# Substitutions in a minibinder against an alphaproteobacterial dehydrogenase

The target is a dehydrogenase from Alphaproteobacteria.

Target sequence: MAAEEKPNPLRVAISGAAGAIGAATARVFAARGASLVLIDRDEAALSGLRHALGEAVAQVVVCDQAAGEETARALREIGVVDVFVNNAGVLLRKPLLETDDDDIAHVLNVNVVGATRMAIGMARAMRAAGRPGVILNVSSHQAFVGGMGRGIYSMSKAALVQFTRTAGAEWAPHGIRVIGLAPGPVGSPLMDDVMADPARREAVLSRLPLGRLMTQEEIAGLIHEMCSGRMACVIGQTLIADGGAMLS

Starting binder sequence: MDVEFLDEVLDILSEAGFKHTALEEDGRYKIILENKNGKKVTIYADDSDVESKLLKAINEDLKP

Structure prediction before any mutation:
Amino acid sequence: MAAEEKPNPLRVAISGAAGAIGAATARVFAARGASLVLIDRDEAALSGLRHALGEAVAQVVVCDQAAGEETARALREIGVVDVFVNNAGVLLRKPLLETDDDDIAHVLNVNVVGATRMAIGMARAMRAAGRPGVILNVSSHQAFVGGMGRGIYSMSKAALVQFTRTAGAEWAPHGIRVIGLAPGPVGSPLMDDVMADPARREAVLSRLPLGRLMTQEEIAGLIHEMCSGRMACVIGQTLIADGGAMLS
Amino acid sequence: MDVEFLDEVLDILSEAGFKHTALEEDGRYKIILENKNGKKVTIYADDSDVESKLLKAINEDLKP
């Protein structure tokens, strides 16, 4: 009986890999046989994630994408990938009338400038290699609502939604598919402790038509599915996966 | 650090009557909670005891 030949593993790069969604995404792709490139500014957290994922991790790249020279170096080190999950980002919770120029610059430099530099660099490598690819931009359901105290963060995520549309249209002729995912509230152990109080639980769940928080695993599963060939005709769109939060 | 999670916790604290600011500074998320009298407590989201620090701030440190 001849041994079955395994296909070449997909090479999958994930930015913000050490965060909850990033790490869950890495686990889902690893379980499906992907070869991972883990990108994050937190070197210690990356080392822990690499240890946990073992041989699935082909490369670890320490990069603060607010810094253009670090982004340029990271792109040179990484080369071409089959899938890029563009997930790195920072939060700002601050009233707009109290927001200063440094707040604005920092959020935009990570969530917009850095994210677009990474996406463009990945696409250039795919095109230069003559290879098809997928880029998935992680935004937020906050991109679609006027959430109080999140003005700059929301603006940055809305910019990424619009970038997804334009890059999707421009790069589809080159075999490069660009899509987005806008997650809503995701559960965690600390949120479980907060929700152990019945009044707090009711306050949280009353805003969620689904009746529960999203899980890191289901968001990662959506990322994986949206990057698959079954979703090949989905171009430039951002899927809102928030349990209905924005509708309530 | 889970930005999506932090964002939801801050919503709950706002409904409980605390003003707050959260920003990323030097690779760490800094949360500043403030009561109605302007008394402030600063908590870092990556501290291993962040939950107990949040509860202490709410129940003790920020009381009028």

Every structure and effect described here is a computational prediction, with no experimental confirmation.

## The first helix and its neighboring strand

The first step makes F5A and E24Q in the binder, and predicted binding is enhanced. In the binder's first helix, F5 lies against target S188, L190 and M191, whereas alanine only grazes target V186 and S188. On the first strand, Q24 gives up a salt bridge to target R41, keeps a hydrogen bond to target H106 and settles against target V90.

Removing the ring may let the helix sit more comfortably, though either substitution could be responsible. Both enter the template, the best design so far, on which the next step is built.

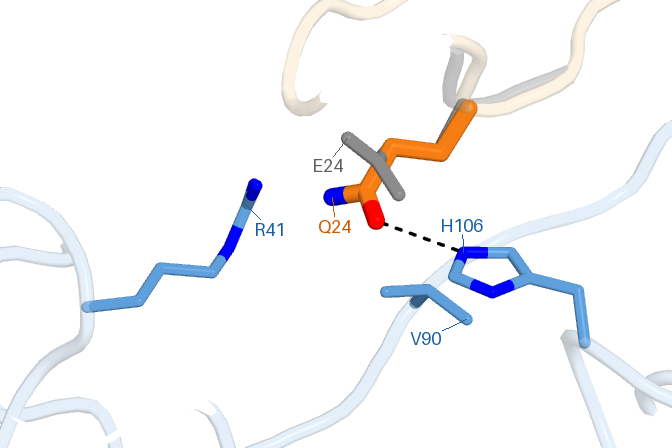
E24Q near target R41, V90 and H106, with the old side chain gray, the new one orange and target residues blue. Here and below, any dashes link polar atoms that lie close in one sampled model; the text counts only contacts that most of the models share.

Here L6M with G27N lowers predicted binding, so neither is kept. Binder L6 rests on target L91, while G27, in a loop, only brushes target R41. The variant cannot be placed reliably on the target, so its new contacts are unknown. Flexible methionine may pack less snugly than leucine, or the loop may need glycine's backbone freedom.

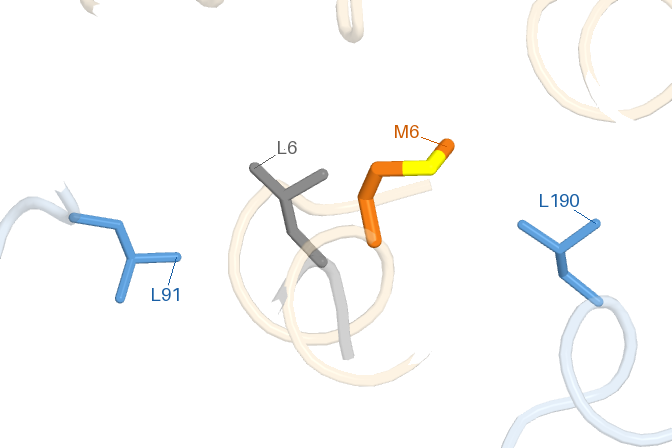
L6M beside target L91 and L190.

Following A22I and L54M, the target is expected to be bound worse than by the template, which stays in place. Binder A22 makes a backbone-to-backbone hydrogen bond with target R93, and L54, in the second helix, touches target L190. No dependable pose emerges. A bulky, branched isoleucine might crowd the backbone pairing, but its effect cannot be separated from the methionine's.

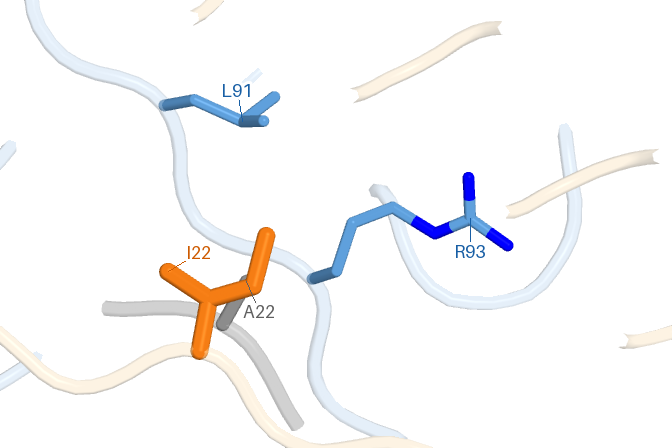
A22I beside target L91 and R93.

With D11G and L55D, modelled binding suffers, and the pair is dropped. Binder D11 forms salt bridges from the first helix to target R93 and R150, while L55 lies against target L190 and D193. The variant's placement is uncertain, but chemistry suggests two costs: glycine tends to destabilize a helix, and D55 would bring negative charge toward a leucine and another aspartate.

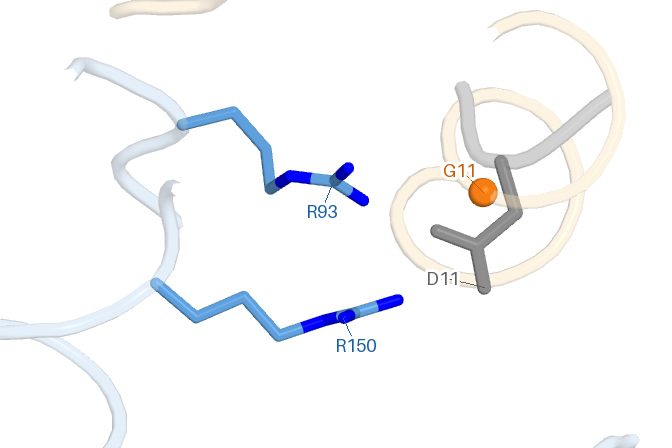
D11G with target R93 and R150.

The next mutant carries E15K, Y29E and I58V; its predicted binding is diminished and it is set aside. In the template, E15 pairs with target R207 and I58 touches target R200. Y29, on the second strand, covers target V90 and L91 and hydrogen bonds to the latter's backbone.

Without a trustworthy new pose, the cause remains an inference. Lysine would face a like charge, glutamate would replace an aromatic ring on a hydrophobic patch, and valine would have less reach than isoleucine.

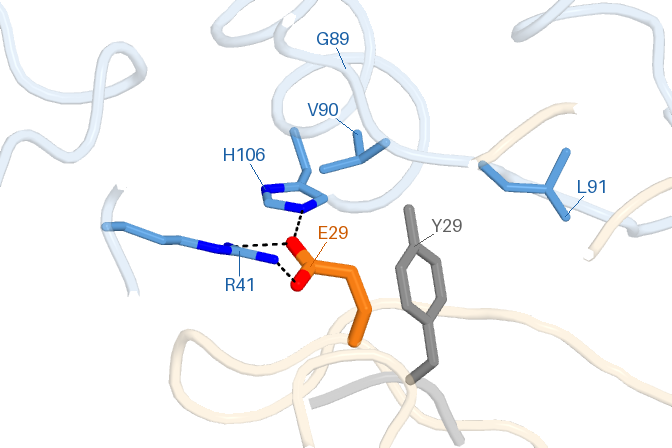
Y29E among target R41, G89, V90, L91 and H106.

## The contact face of the first helix

Here the combination of L6M, V9A and I12L lowers computed binding and is discarded. These binder residues form a hydrophobic stripe: L6 meets target L91, V9 meets target L190 and M191, and I12 meets target M191, V194 and V204. The prediction gives no clear new arrangement. Shortening the middle of the stripe while reshaping both ends plausibly spoils its fit, even though every replacement is nonpolar.

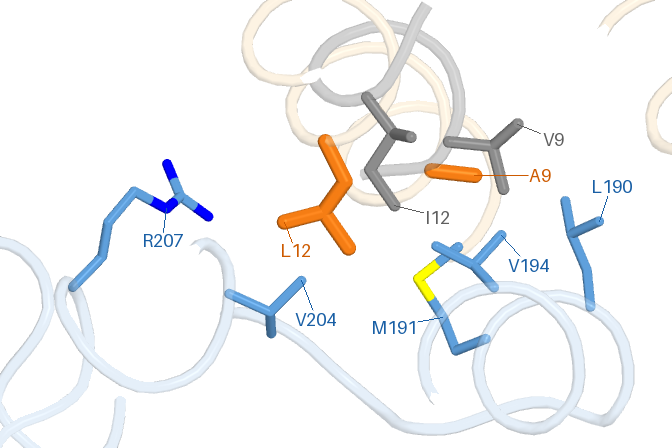
I12L and V9A with target L190, M191, V194, V204 and R207.

Following A5L, E8D and R28I, the target is predicted to be bound less well than by the template, so none is retained. Binder A5 has little contact, E8 lies along target P185 and M191, and R28 has no consistent partner. The variant's contacts cannot be assigned. Leucine restores bulk where phenylalanine was removed, and aspartate is shorter and less suited to helices than glutamate, so either could contribute.

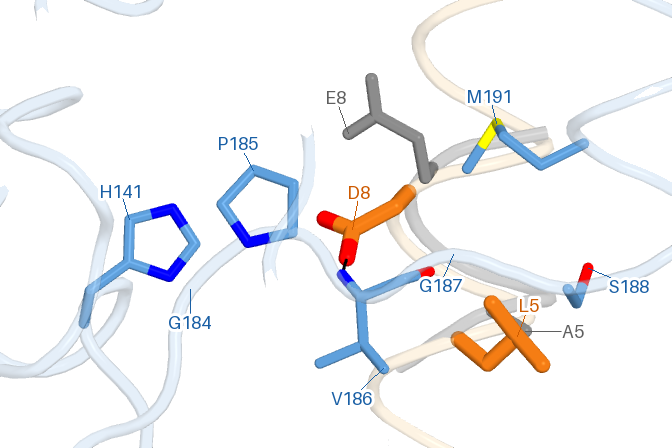
E8D and A5L near target P185, V186, S188 and M191.

With L6F, D26G and V41K, predicted binding improves greatly, and all three join the template. F6 rests on target L91, as leucine did. G26, in a loop, now skims target G89, while position 41 on the third strand has no stable contact before or after.

Elsewhere, binder D2 moves from target A20 to I21 and V186, and E4 gains a hydrogen bond to target S140, although D7 and A22 lose some packing. The broad ring may seat the helix better, or glycine may relax the loop. This step cannot distinguish the two ideas or rule out V41K.

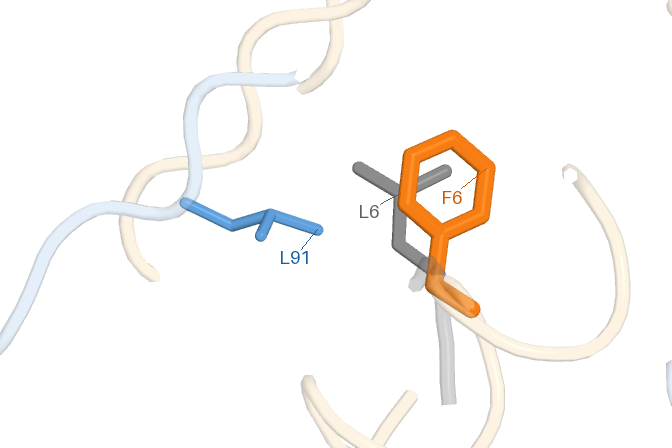
L6F against target L91.

## The helix tip and the target's arginines

Here D2W with E4F lowers expected binding, leaving the template unchanged. W2 keeps the aspartate's contacts and adds target A20, Q216 and I219. F4 lies against target I21, S140, P183 and G184, but lacks the glutamate's hydrogen bonds to target S140 and H141. Two large rings may be poorly suited to this partly polar site; touching more of the target does not guarantee a better design.

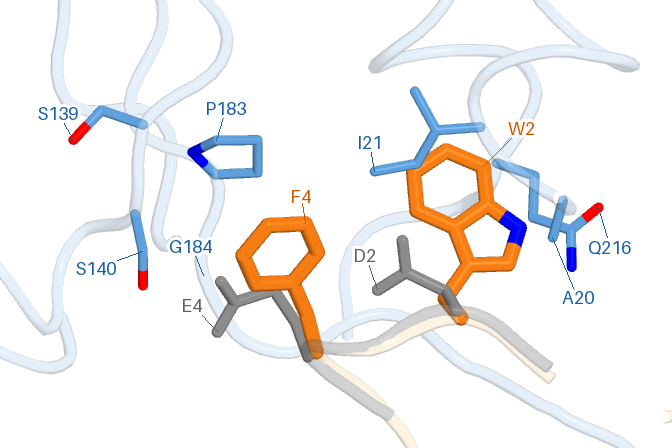
E4F and D2W among target A20, I21, S140, P183, G184 and Q216.

Following D11S and E51D, the target is predicted to be bound about as well as by the template, which is retained. S11 trades salt bridges with target R93 and R150 for a hydrogen bond to the latter. D51 still touches target L190 but no longer sits close to the like charge of target D193.

The salt bridges may be dispensable, or reduced repulsion may offset their loss. This cautions against blaming the earlier D11G and L55D result on those bridges alone.

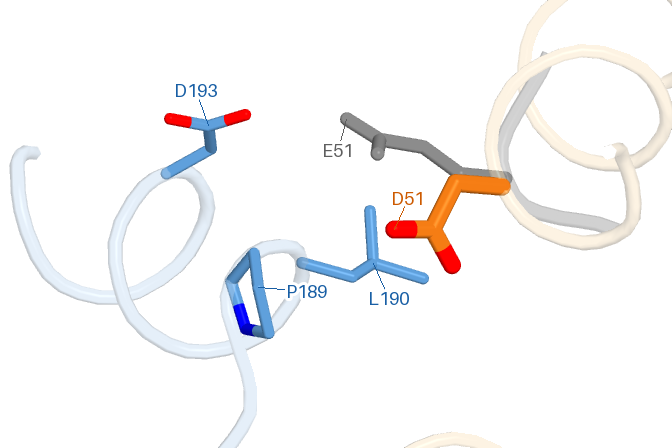
E51D near target P189, L190 and D193.

With D7S and I12V, modelled binding suffers badly, and both are rejected. Binder D7 forms salt bridges with target R93 and R150 and a hydrogen bond with target Q142. Serine still hydrogen bonds to both arginines, but loses the charge pairing and the glutamine contact. V12 keeps target M191 and V194 while losing target R200 and V204. The helix probably loosens at a charged site and a hydrophobic site at once.

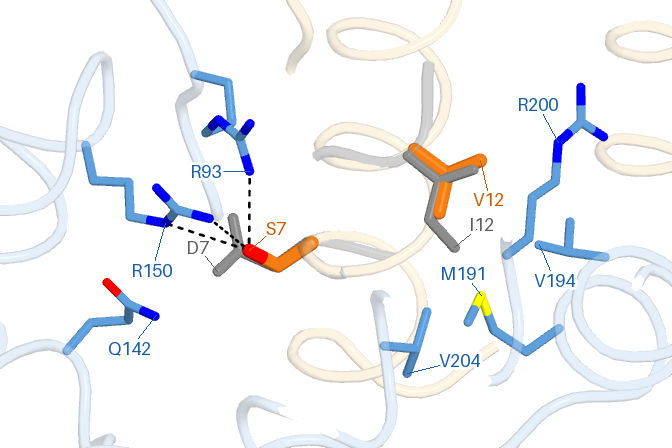
D7S and I12V with target R93, Q142, R150, M191, V194, R200 and V204.

In the mutant with D2S and A16M, predicted binding is enhanced, and both pass into the template. At the far end of the first helix, A16 has no regular partner, whereas methionine reaches target R200, whose long side chain offers a packing surface as well as a charge. S2 keeps target I21 and releases target V186, which binder A5 now touches.

The methionine contact is a plausible source of the gain, though it is not tested alone. Binder E4 also loses its hydrogen bonds to target S140 and H141, suggesting that they are not essential.

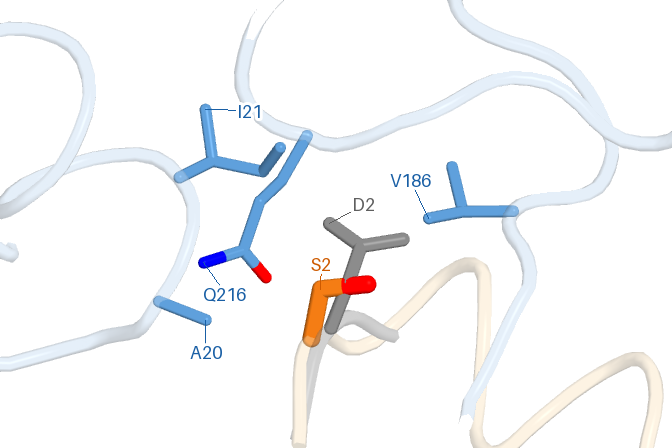
D2S near target A20, I21, V186 and Q216.

Here A5E with L10F sharply lowers computed binding, and the template stands. F10 touches target R93 as leucine did, but E5 leaves alanine's place on target V186 for target A20 and S188. The whole binder shifts, and S2, V3 and E4 lose their respective contacts with target I21, Y153 and P183. Together with the phenylalanine and leucine results, this suggests that position 5 has little spare room, although each comparison includes other substitutions.

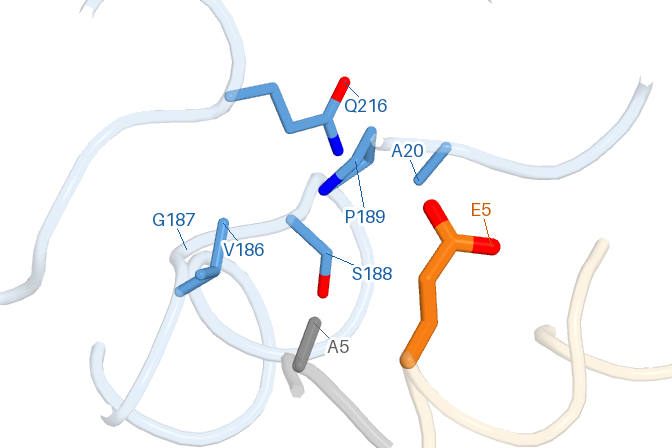
A5E among target A20, V186, G187, S188, P189 and Q216.

## Around target V90, L91 and L92

Following V3L and L23I, the target is expected to be bound far worse than by the template, so neither is carried forward. Binder V3 sits against target L91 and Y153, and L23, on the first strand, against target L92. No reliable pose is available to explain the loss. Both substitutions preserve hydrophobicity but alter branching, which hints that shape matters at one or both sites.

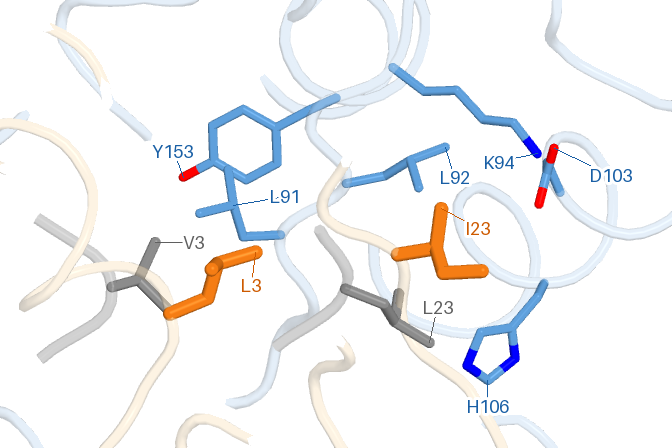
L23I and V3L laid onto the earlier design's pose, with target L91, L92, K94, H106 and Y153.

As for E4D and L23M, predicted binding is essentially unaffected, and the template is kept. The shorter D4 retains target P183 and V186 but loses target G184. M23 moves from leucine's contact with target L92 to target V90 and H106. Position 23 thus seems able to accept a flexible chain, which leaves open whether the previous loss comes from isoleucine's branching or from V3L.

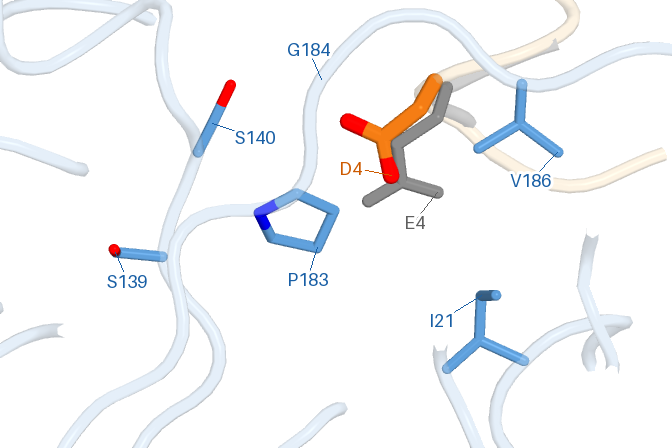
E4D near target I21, S140, P183, G184 and V186.

The mutant with F6L and D7Y has greatly diminished predicted binding and is not adopted. L6 still touches target L91. Y7 spreads over target L91, R93, R150 and Y153 and hydrogen bonds to the backbone of target L92, but aspartate's salt bridges and its bond to target Q142 are gone. Binder E4 and A5 also leave target V186.

Both variants that remove the charge at position 7 fare far worse, which points to that charge as important. Here the loss of the F6 ring may add to the cost.

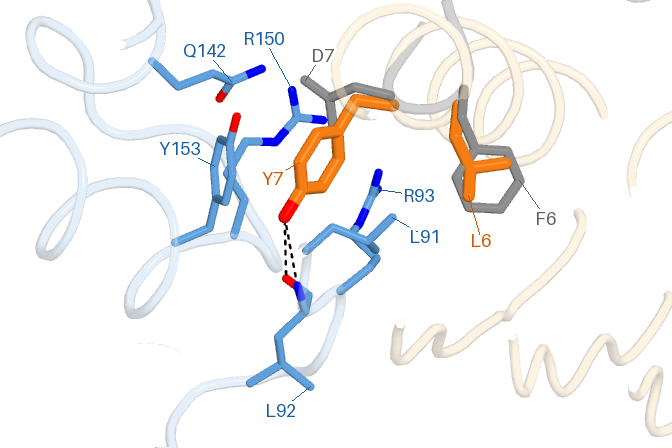
D7Y and F6L with target L91, L92, R93, Q142, R150 and Y153.

Here the set M1T, E25F and L55F lowers modelled binding and is left out. T1 gains a hydrogen bond to target S188, which methionine hardly reaches. F25 lies against target R41, V90, H106 and V110, removing a like charge near target D64 but sacrificing glutamate's salt bridge to target R41 and hydrogen bond to target H106. F55 loses leucine's hold on target L190. The lost contacts presumably outweigh the new ones.

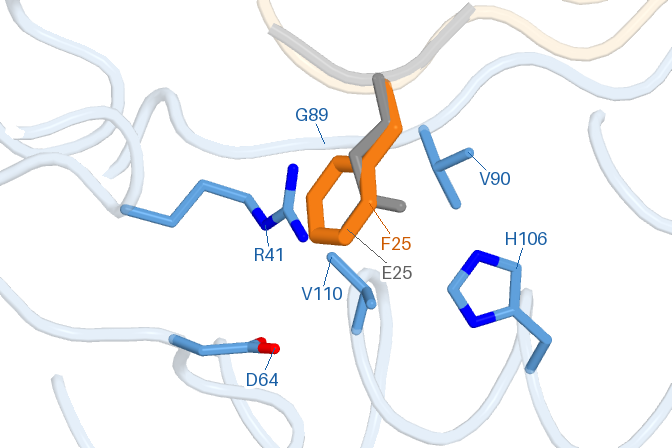
E25F among target R41, D64, V90, H106 and V110.

## The whole interface

The best design carries D2S, F5A, L6F, A16M, E24Q, D26G and V41K. It is predicted to bind far better than the starting binder, and its interface is modelled with confidence.

Final binder sequence: MSVEAFDEVLDILSEMGFKHTALQEGGRYKIILENKNGKKKTIYADDSDVESKLLKAINEDLKP

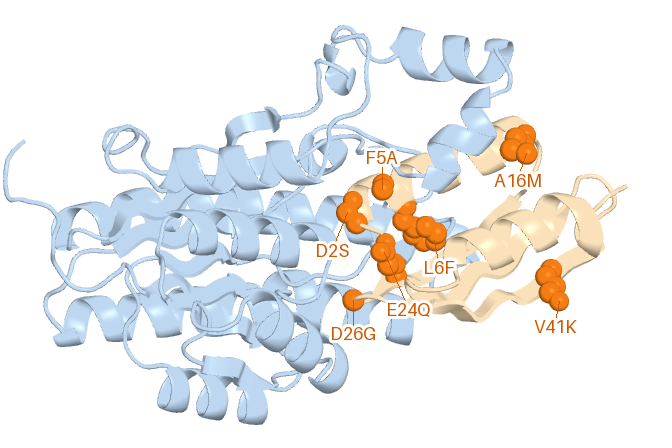
The final complex, with the target pale blue, the binder pale orange and side chains that differ from the start as orange spheres.

The predictions favor a first helix that presents acidic side chains to the target's arginines. The strongest case is binder D7, between target R93 and R150. D11 shares those partners but appears more replaceable, while E8 and E15 pair with target R207.

They also favor closely fitted hydrophobic side chains: V3 and F6 on target L91, V9 and I12 around target M191, M16 reaching target R200, and L54 and L55 on target L190. Along the binder's first strand, A22 and Q24 pair with the backbone of target R93 and L91, and E25 supplies a negative charge for target R41. Small residues seem to suit binder positions 2 and 5.

Because the substitutions come in groups, preferences at single positions remain inferences. With that caution, the predictions argue against removing the binder's charge at position 7, adding bulk at 2, 4, 5 or 22, placing acids on hydrophobic patches, and assuming that valine, leucine and isoleucine are interchangeable.